# Mutating a nanobody against a PilZ domain-containing protein

The target is a bacterial PilZ domain-containing protein.

Target sequence: MAIPQGRRQYSRTSVKWPVTLLTSQDKTEGETENVSPTGVFISCTVVPLSEGSLRLVIKVPGHQPINVAGKVVWSKVLNPNKGAPSFGVGVQFTKISENDSHFLREVILKRYGKMINRLIA

Starting nanobody, numbered sequentially: QVQLQESGGGLVQAGGSLRLSCAASGNTSSIGYMGWYRQAPGKEREFVAGIYGGSTNYADSVKGRFTISRDNAKNTVYLQMNSLKPEDTAVYYCAAMLIGSGKPYWGQGTQVTVSS

Predicted starting complex, target first:
């Protein structure tokens, strides 16, 4: 079970997983910055779509890729002062399987549990 | 495949305002990011403002004074510059990046000079 420790850390975990952003016309590569059971923050060094619906293929090391449908709910320029800009998109999942959603909840719980164990030890 | 032309620069007194325009031509439907950068004599080019989708970003030195906006029907991005200071003096460049690309296209620049 989750242990309360700051609201943001509780619902999201920082992971760097490769992700492909797909529409009927475009394919863009990026990397997750954090995930939750309901969404993901993705960074890209090429310009991704900034709005609308898309599919994500999230490539989790040691696990089957996670295929989800989602909607871009925010977008912004990242690190614009340092050479070429990068881009961030927040994607809210609109269709995710029970198995994949359960897996994401487990990833969050495991990372939260590791943090608590270090603080107690 | 994208050409950018800036306009609207000039000489203005401190405290004044200018509006810059950047008209894009060519493969404009694929433009996903547009931004304004500036370069003062002897300095590196620096970010001023950018627009990506519905989001805008600003350099700290211009927040609250400059506003970026985009007119998709005209393939034009604007920079409204208010409360201008001598340190805003620079050549202002428009940049655009295509969806799926990490390489910017640049305009030729427009001079902005702010006198004391």

Every structure and outcome here comes from computational prediction, and no affinity has been measured.

1. In the nanobody's CDR2, Y52 packs against target V47, P48, S50, S75, K76 and F87, and hydrogen-bonds to the backbone of P48 and L49. What happens when Y52F removes its hydroxyl?

Result: The design scores above the start and becomes the reference, the best design so far. F52 loses the hydrogen bonds but keeps the packing and adds target V89. This largely nonpolar site seems to value the ring more than the hydroxyl.

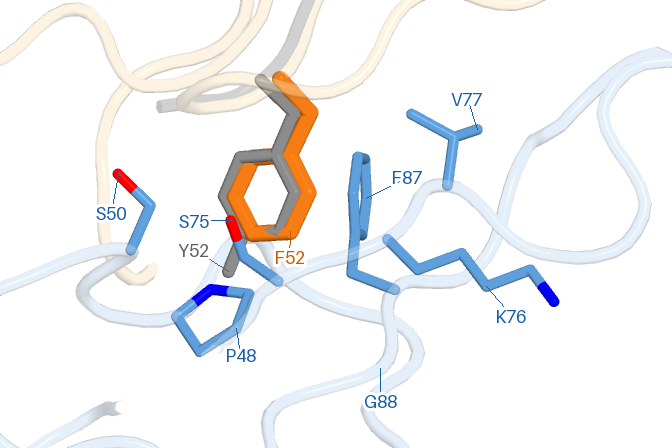
Y52F beside target P48, S75 and F87, with the old side chain gray, the new one orange and target residues blue. Only one of the repeated predictions is pictured each time, with dashes for its possible hydrogen bonds; some don't hold up in repeat predictions, and the text doesn't count them.

2. Beside F52, nanobody G53 grazes target S50 and S75. In CDR3, L98 brushes target V47 and S101 makes a backbone hydrogen bond to it. How does F52L/G53D/L98F/S101H fare?

Result: Computed binding goes down. L52 loses target V47, S50 and V89, while D53 packs on S50 and nanobody S55 settles against target K76. The contacts at 98 and 101 are unchanged. Thinner packing at 52 is a plausible cause, though no mutation is isolated.

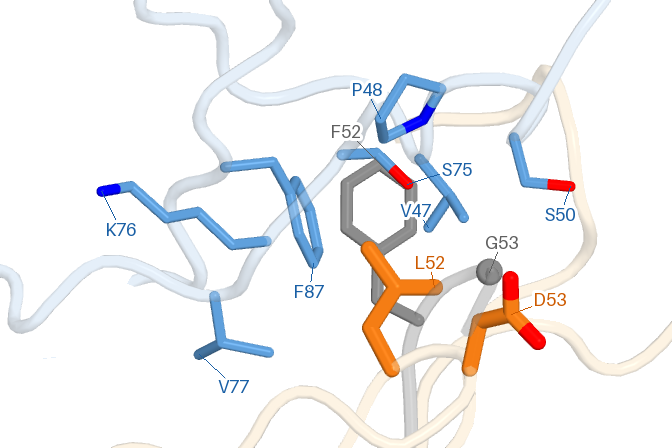
F52L and G53D near target V47, S50 and F87.

3. Further along CDR2, S55 lightly touches target S75 and K76, and N57 rests on target V77. What if they change together with the ring at 52 and the backbone-bonded S101, in F52M/S55H/N57S/S101F?

Result: The design ranks far lower, and no reliable binding arrangement emerges. Losing the aromatic ring may contribute, but the four effects cannot be separated.

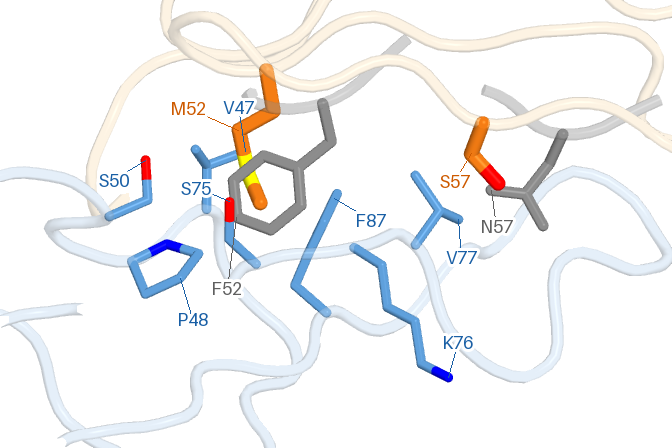
F52M and N57S near target P48, V77 and F87.

4. G102 in CDR3 only skims target T45 and V46. What does G102I do?

Result: It is predicted to be damaging, even though I102 now packs on V46. The contacts do not explain this; perhaps the loop needs glycine's flexibility.

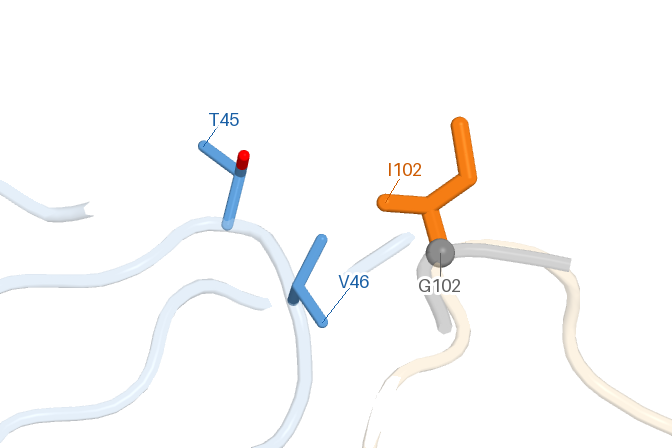
G102I beside target T45 and V46.

5. Nanobody S55 has only faint contact with target S75 and K76. How does the similarly small but nonpolar S55V compare?

Result: It scores far below the reference, with no dependable model of the complex. A branched, greasy side chain may suit this polar edge poorly, or may distort the CDR2 turn.

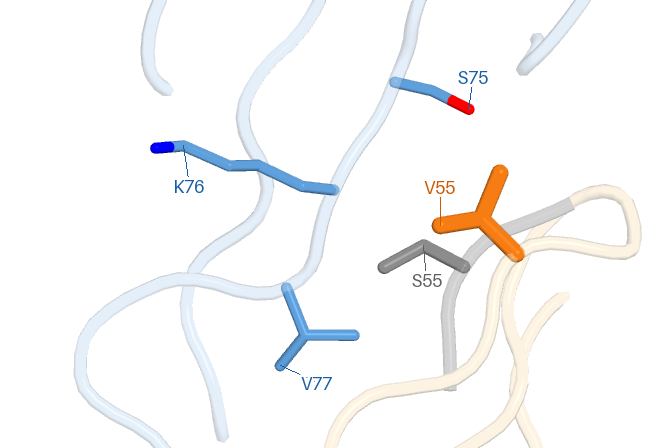
S55V near target S75, K76 and V77.

6. In CDR3, L98 brushes target V47, I99 grazes D26 and V47 through L49, and P104 has no lasting contact. What follows from changing all three and restoring the hydroxyl on the well-packed F52, in F52Y/L98I/I99L/P104S?

Result: Computed binding goes down sharply, and the nanobody cannot be placed with confidence. The starting design had a defined interface with Y52, so the CDR3 mutations probably contribute, though which ones is unknown.

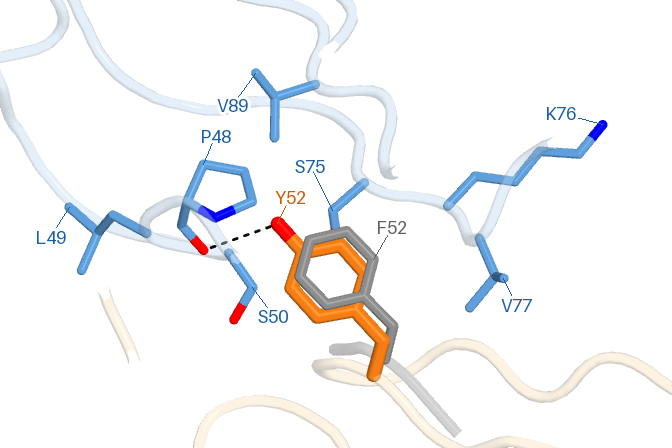
F52Y beside target P48, L49 and V89.

7. What about P104M alone, at that CDR3 position with no steady hold on the target?

Result: The mutation is predicted to stabilize the complex, and this design, Y52F/P104M, becomes the reference. M104 reaches target P85. Its long, flexible, nonpolar side chain probably extends the patch that nanobody Y33 and M97 form there.

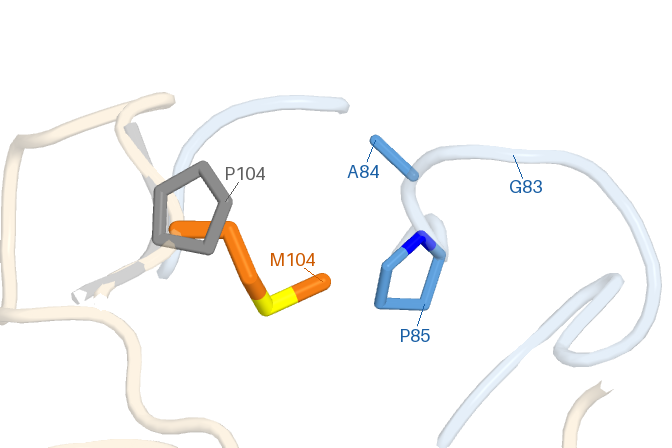
P104M beside target G83, A84 and P85.

8. Nanobody S101 holds target V47 through a backbone-to-backbone hydrogen bond. Does the longer side chain of S101Q matter?

Result: It is predicted to be tolerated, scoring level with the reference, which stays unchanged. Q101 keeps the bond, as one might expect when only main-chain atoms are involved.

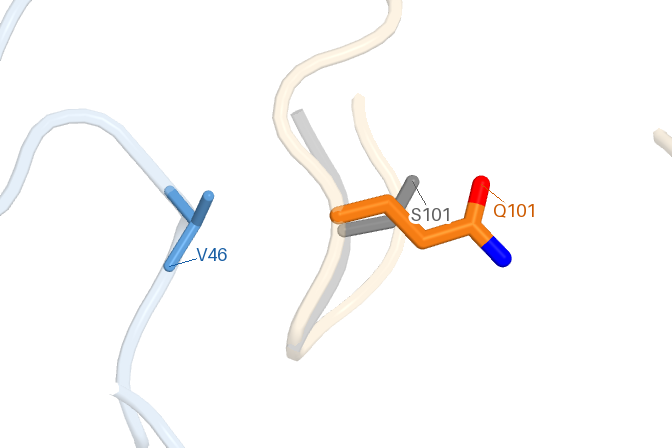
S101Q beside target V46.

9. I99 in CDR3 sits lightly against target D26, V47, P48 and L49. What is the effect of I99P?

Result: The design ranks lower. P99 only grazes D26 and V47, and the bond from nanobody S101 to target V47 disappears. Proline's constrained backbone probably pulls the loop out of alignment.

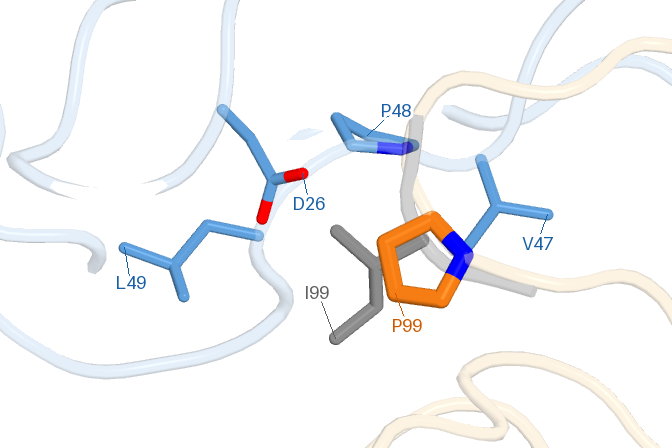
I99P near target D26, V47, P48 and L49.

10. In the current reference, nanobody S55 skims target S75, K76 and V77. How does the longer hydrophobic side chain of S55L fare?

Result: It is predicted to be severely damaging. L55 packs on S75 but no longer touches the other two. Together with valine, this suggests that purely aliphatic side chains are a poor match here.

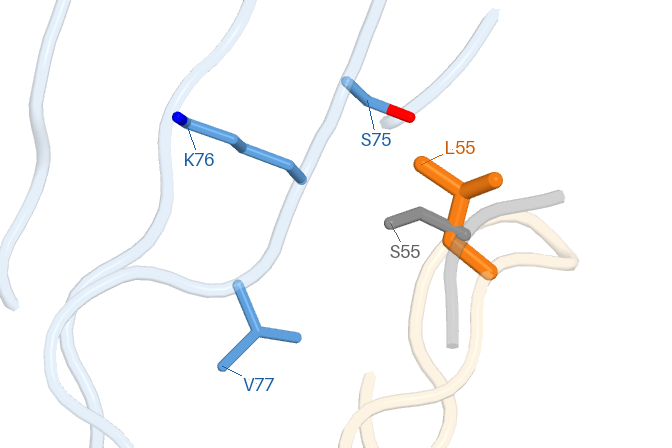
S55L beside target S75, K76 and V77.

11. And S55Y, which replaces the same lightly engaged serine with a ring bearing a hydroxyl?

Result: Computed binding goes down, though less steeply than with leucine. Y55 packs on target W74 and S75 and hydrogen-bonds to the backbone of V73. That polar contact may partly offset the cost of a bulky group.

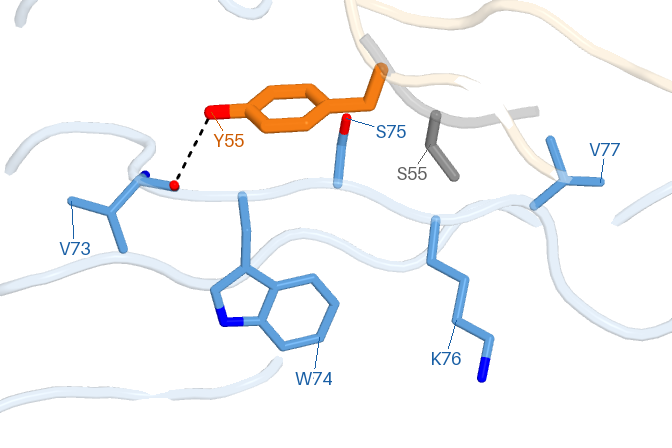
S55Y near target V73, W74 and S75.

12. Nanobody F52 now contacts target V47, P48, S50, S75, K76, V77, F87 and V89. With a lysine among those neighbors, what does F52E do?

Result: It scores far below the reference and yields no trustworthy placement. Burying a carboxylate among mostly nonpolar residues probably costs more than any attraction to K76 returns.

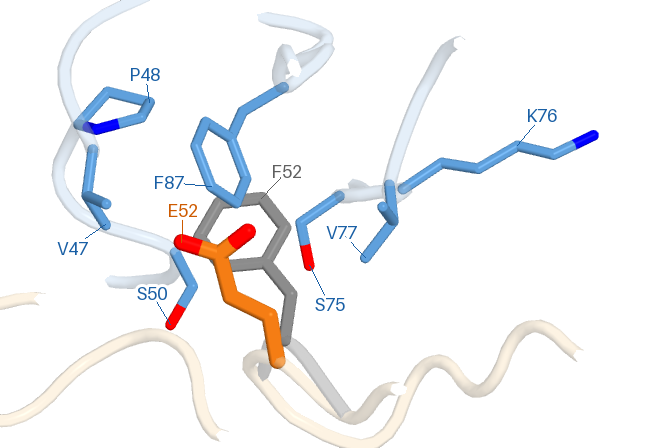
F52E laid onto the earlier design's pose, among target V47, K76 and F87.

13. In CDR1, Y33 lies against target V77, P85 and F87. What happens when Y33W enlarges the ring?

Result: The mutation is predicted to destabilize the complex. W33 keeps F87 and gains V47 but gives up V77 and P85, and nanobody S101 loses its backbone bond. The larger ring appears to shift the fit.

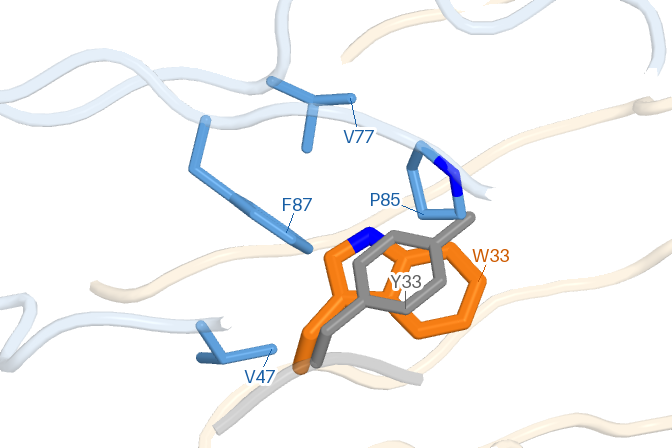
Y33W among target V47, V77, P85 and F87.

14. Back at F52, with its broad contacts from target V47 to V89, what about the small, uncharged F52S?

Result: The design ranks far lower. S52 makes only glancing contact with V47, V77 and F87. Nanobody F47, N57 and S101 lose their holds on target N81, V77 and V47, respectively, although S55 gains target K76 and I99 gains L49. The ring at 52 seems to seat the whole interface.

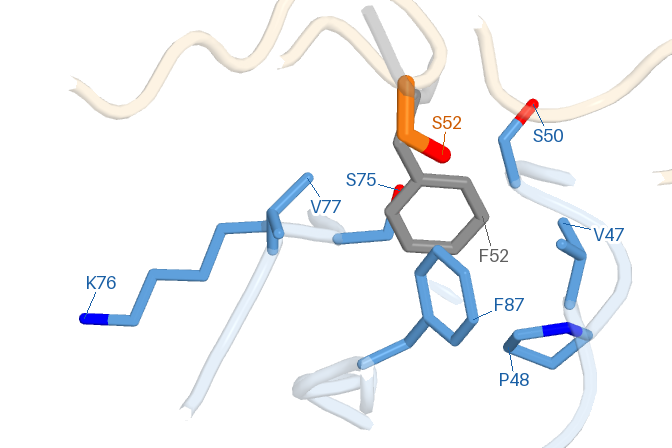
F52S near target V47, V77 and F87.

15. Next door, nanobody G53 hardly reaches target S50 and S75. How does G53Y compare?

Result: It scores below the reference. Y53 packs on target P48, L49 and S50, while nanobody S55 hydrogen-bonds to target S75 and N57 meets K76. However, F52 loses target V77, so the added bulk may nudge CDR2 from its preferred position.

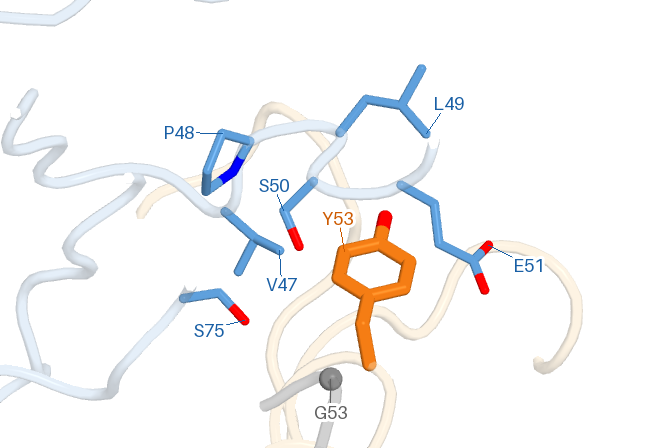
G53Y beside target P48, L49 and S50.

16. In CDR2, S55 skims target S75 through V77, and N57 packs on V77 and hydrogen-bonds to its backbone. In CDR3, G100 and S101 both make backbone bonds to target V47. What does S55D/N57T/G100W/S101Q bring?

Result: The combination is predicted to be advantageous and becomes the reference. W100 packs on target T23, D26, T28, P48 and L49 and hydrogen-bonds to D26, and both backbone bonds to V47 survive. D55 packs on S75 and K76, where its negative charge may complement the lysine. Nanobody I99 settles onto target P48 and L49. Meanwhile T57 loses the hydrogen bond and only brushes V77 and P80, and F52 slips off V77. The tryptophan's broad footprint is a tempting explanation, but only S101Q appears alone, and it is neutral, so the credit cannot be assigned.

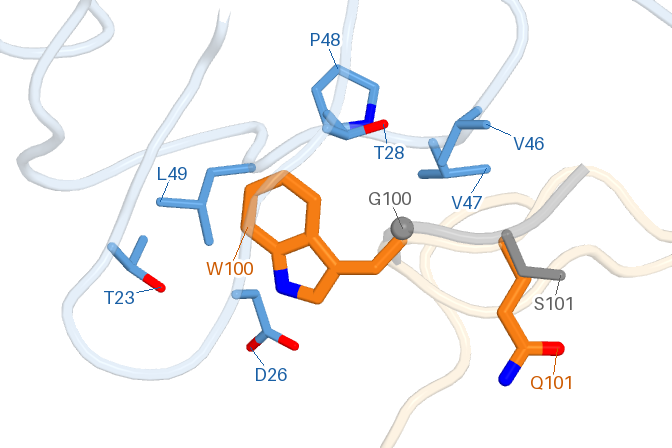
G100W and S101Q near target T23, D26, T28, V47 and L49.

The best design overall is this one, Y52F/S55D/N57T/G100W/S101Q/P104M. It scores far above the start, and its modelled interface is moderately confident.

Final sequence: QVQLQESGGGLVQAGGSLRLSCAASGNTSSIGYMGWYRQAPGKEREFVAGIFGGDTTYADSVKGRFTISRDNAKNTVYLQMNSLKPEDTAVYYCAAMLIWQGKMYWGQGTQVTVSS

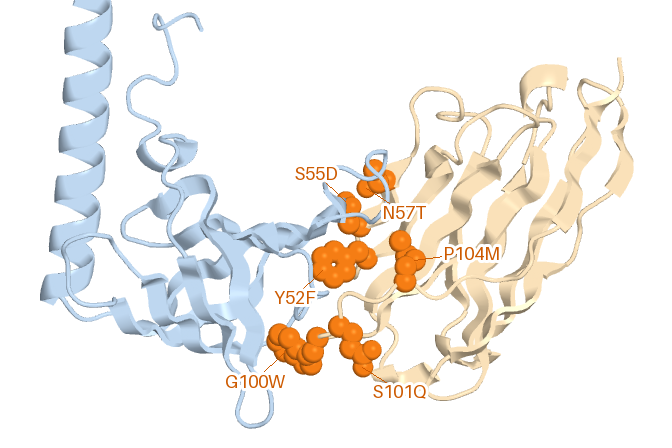
The final complex, with the target pale blue, the nanobody pale orange and side chains that differ from the start as orange spheres.

So what does this target want from a binder? The predictions favor an aromatic anchor at nanobody position 52, phenylalanine over tyrosine, set among target V47, P48, F87 and V89. Beside it, they favor a hydrophobic cover on target P85 and F87, supplied by Y33, M97 and M104, with framework F47 resting on target P80. They also favor a CDR3 whose backbone at 100 and 101 bonds to target V47, with serine or glutamine serving equally at 101. Tryptophan at 100 and aspartate at 55 belong to the top design, though their support comes only from a combination.

The predictions disfavor serine or glutamate at 52, valine, leucine or tyrosine at 55, tryptophan at 33, proline at 99, and bulky replacements for the glycines at 53 and 102. Several of these add contacts and still rank lower, so new packing appears most useful when it leaves the anchor and the backbone bonds in place.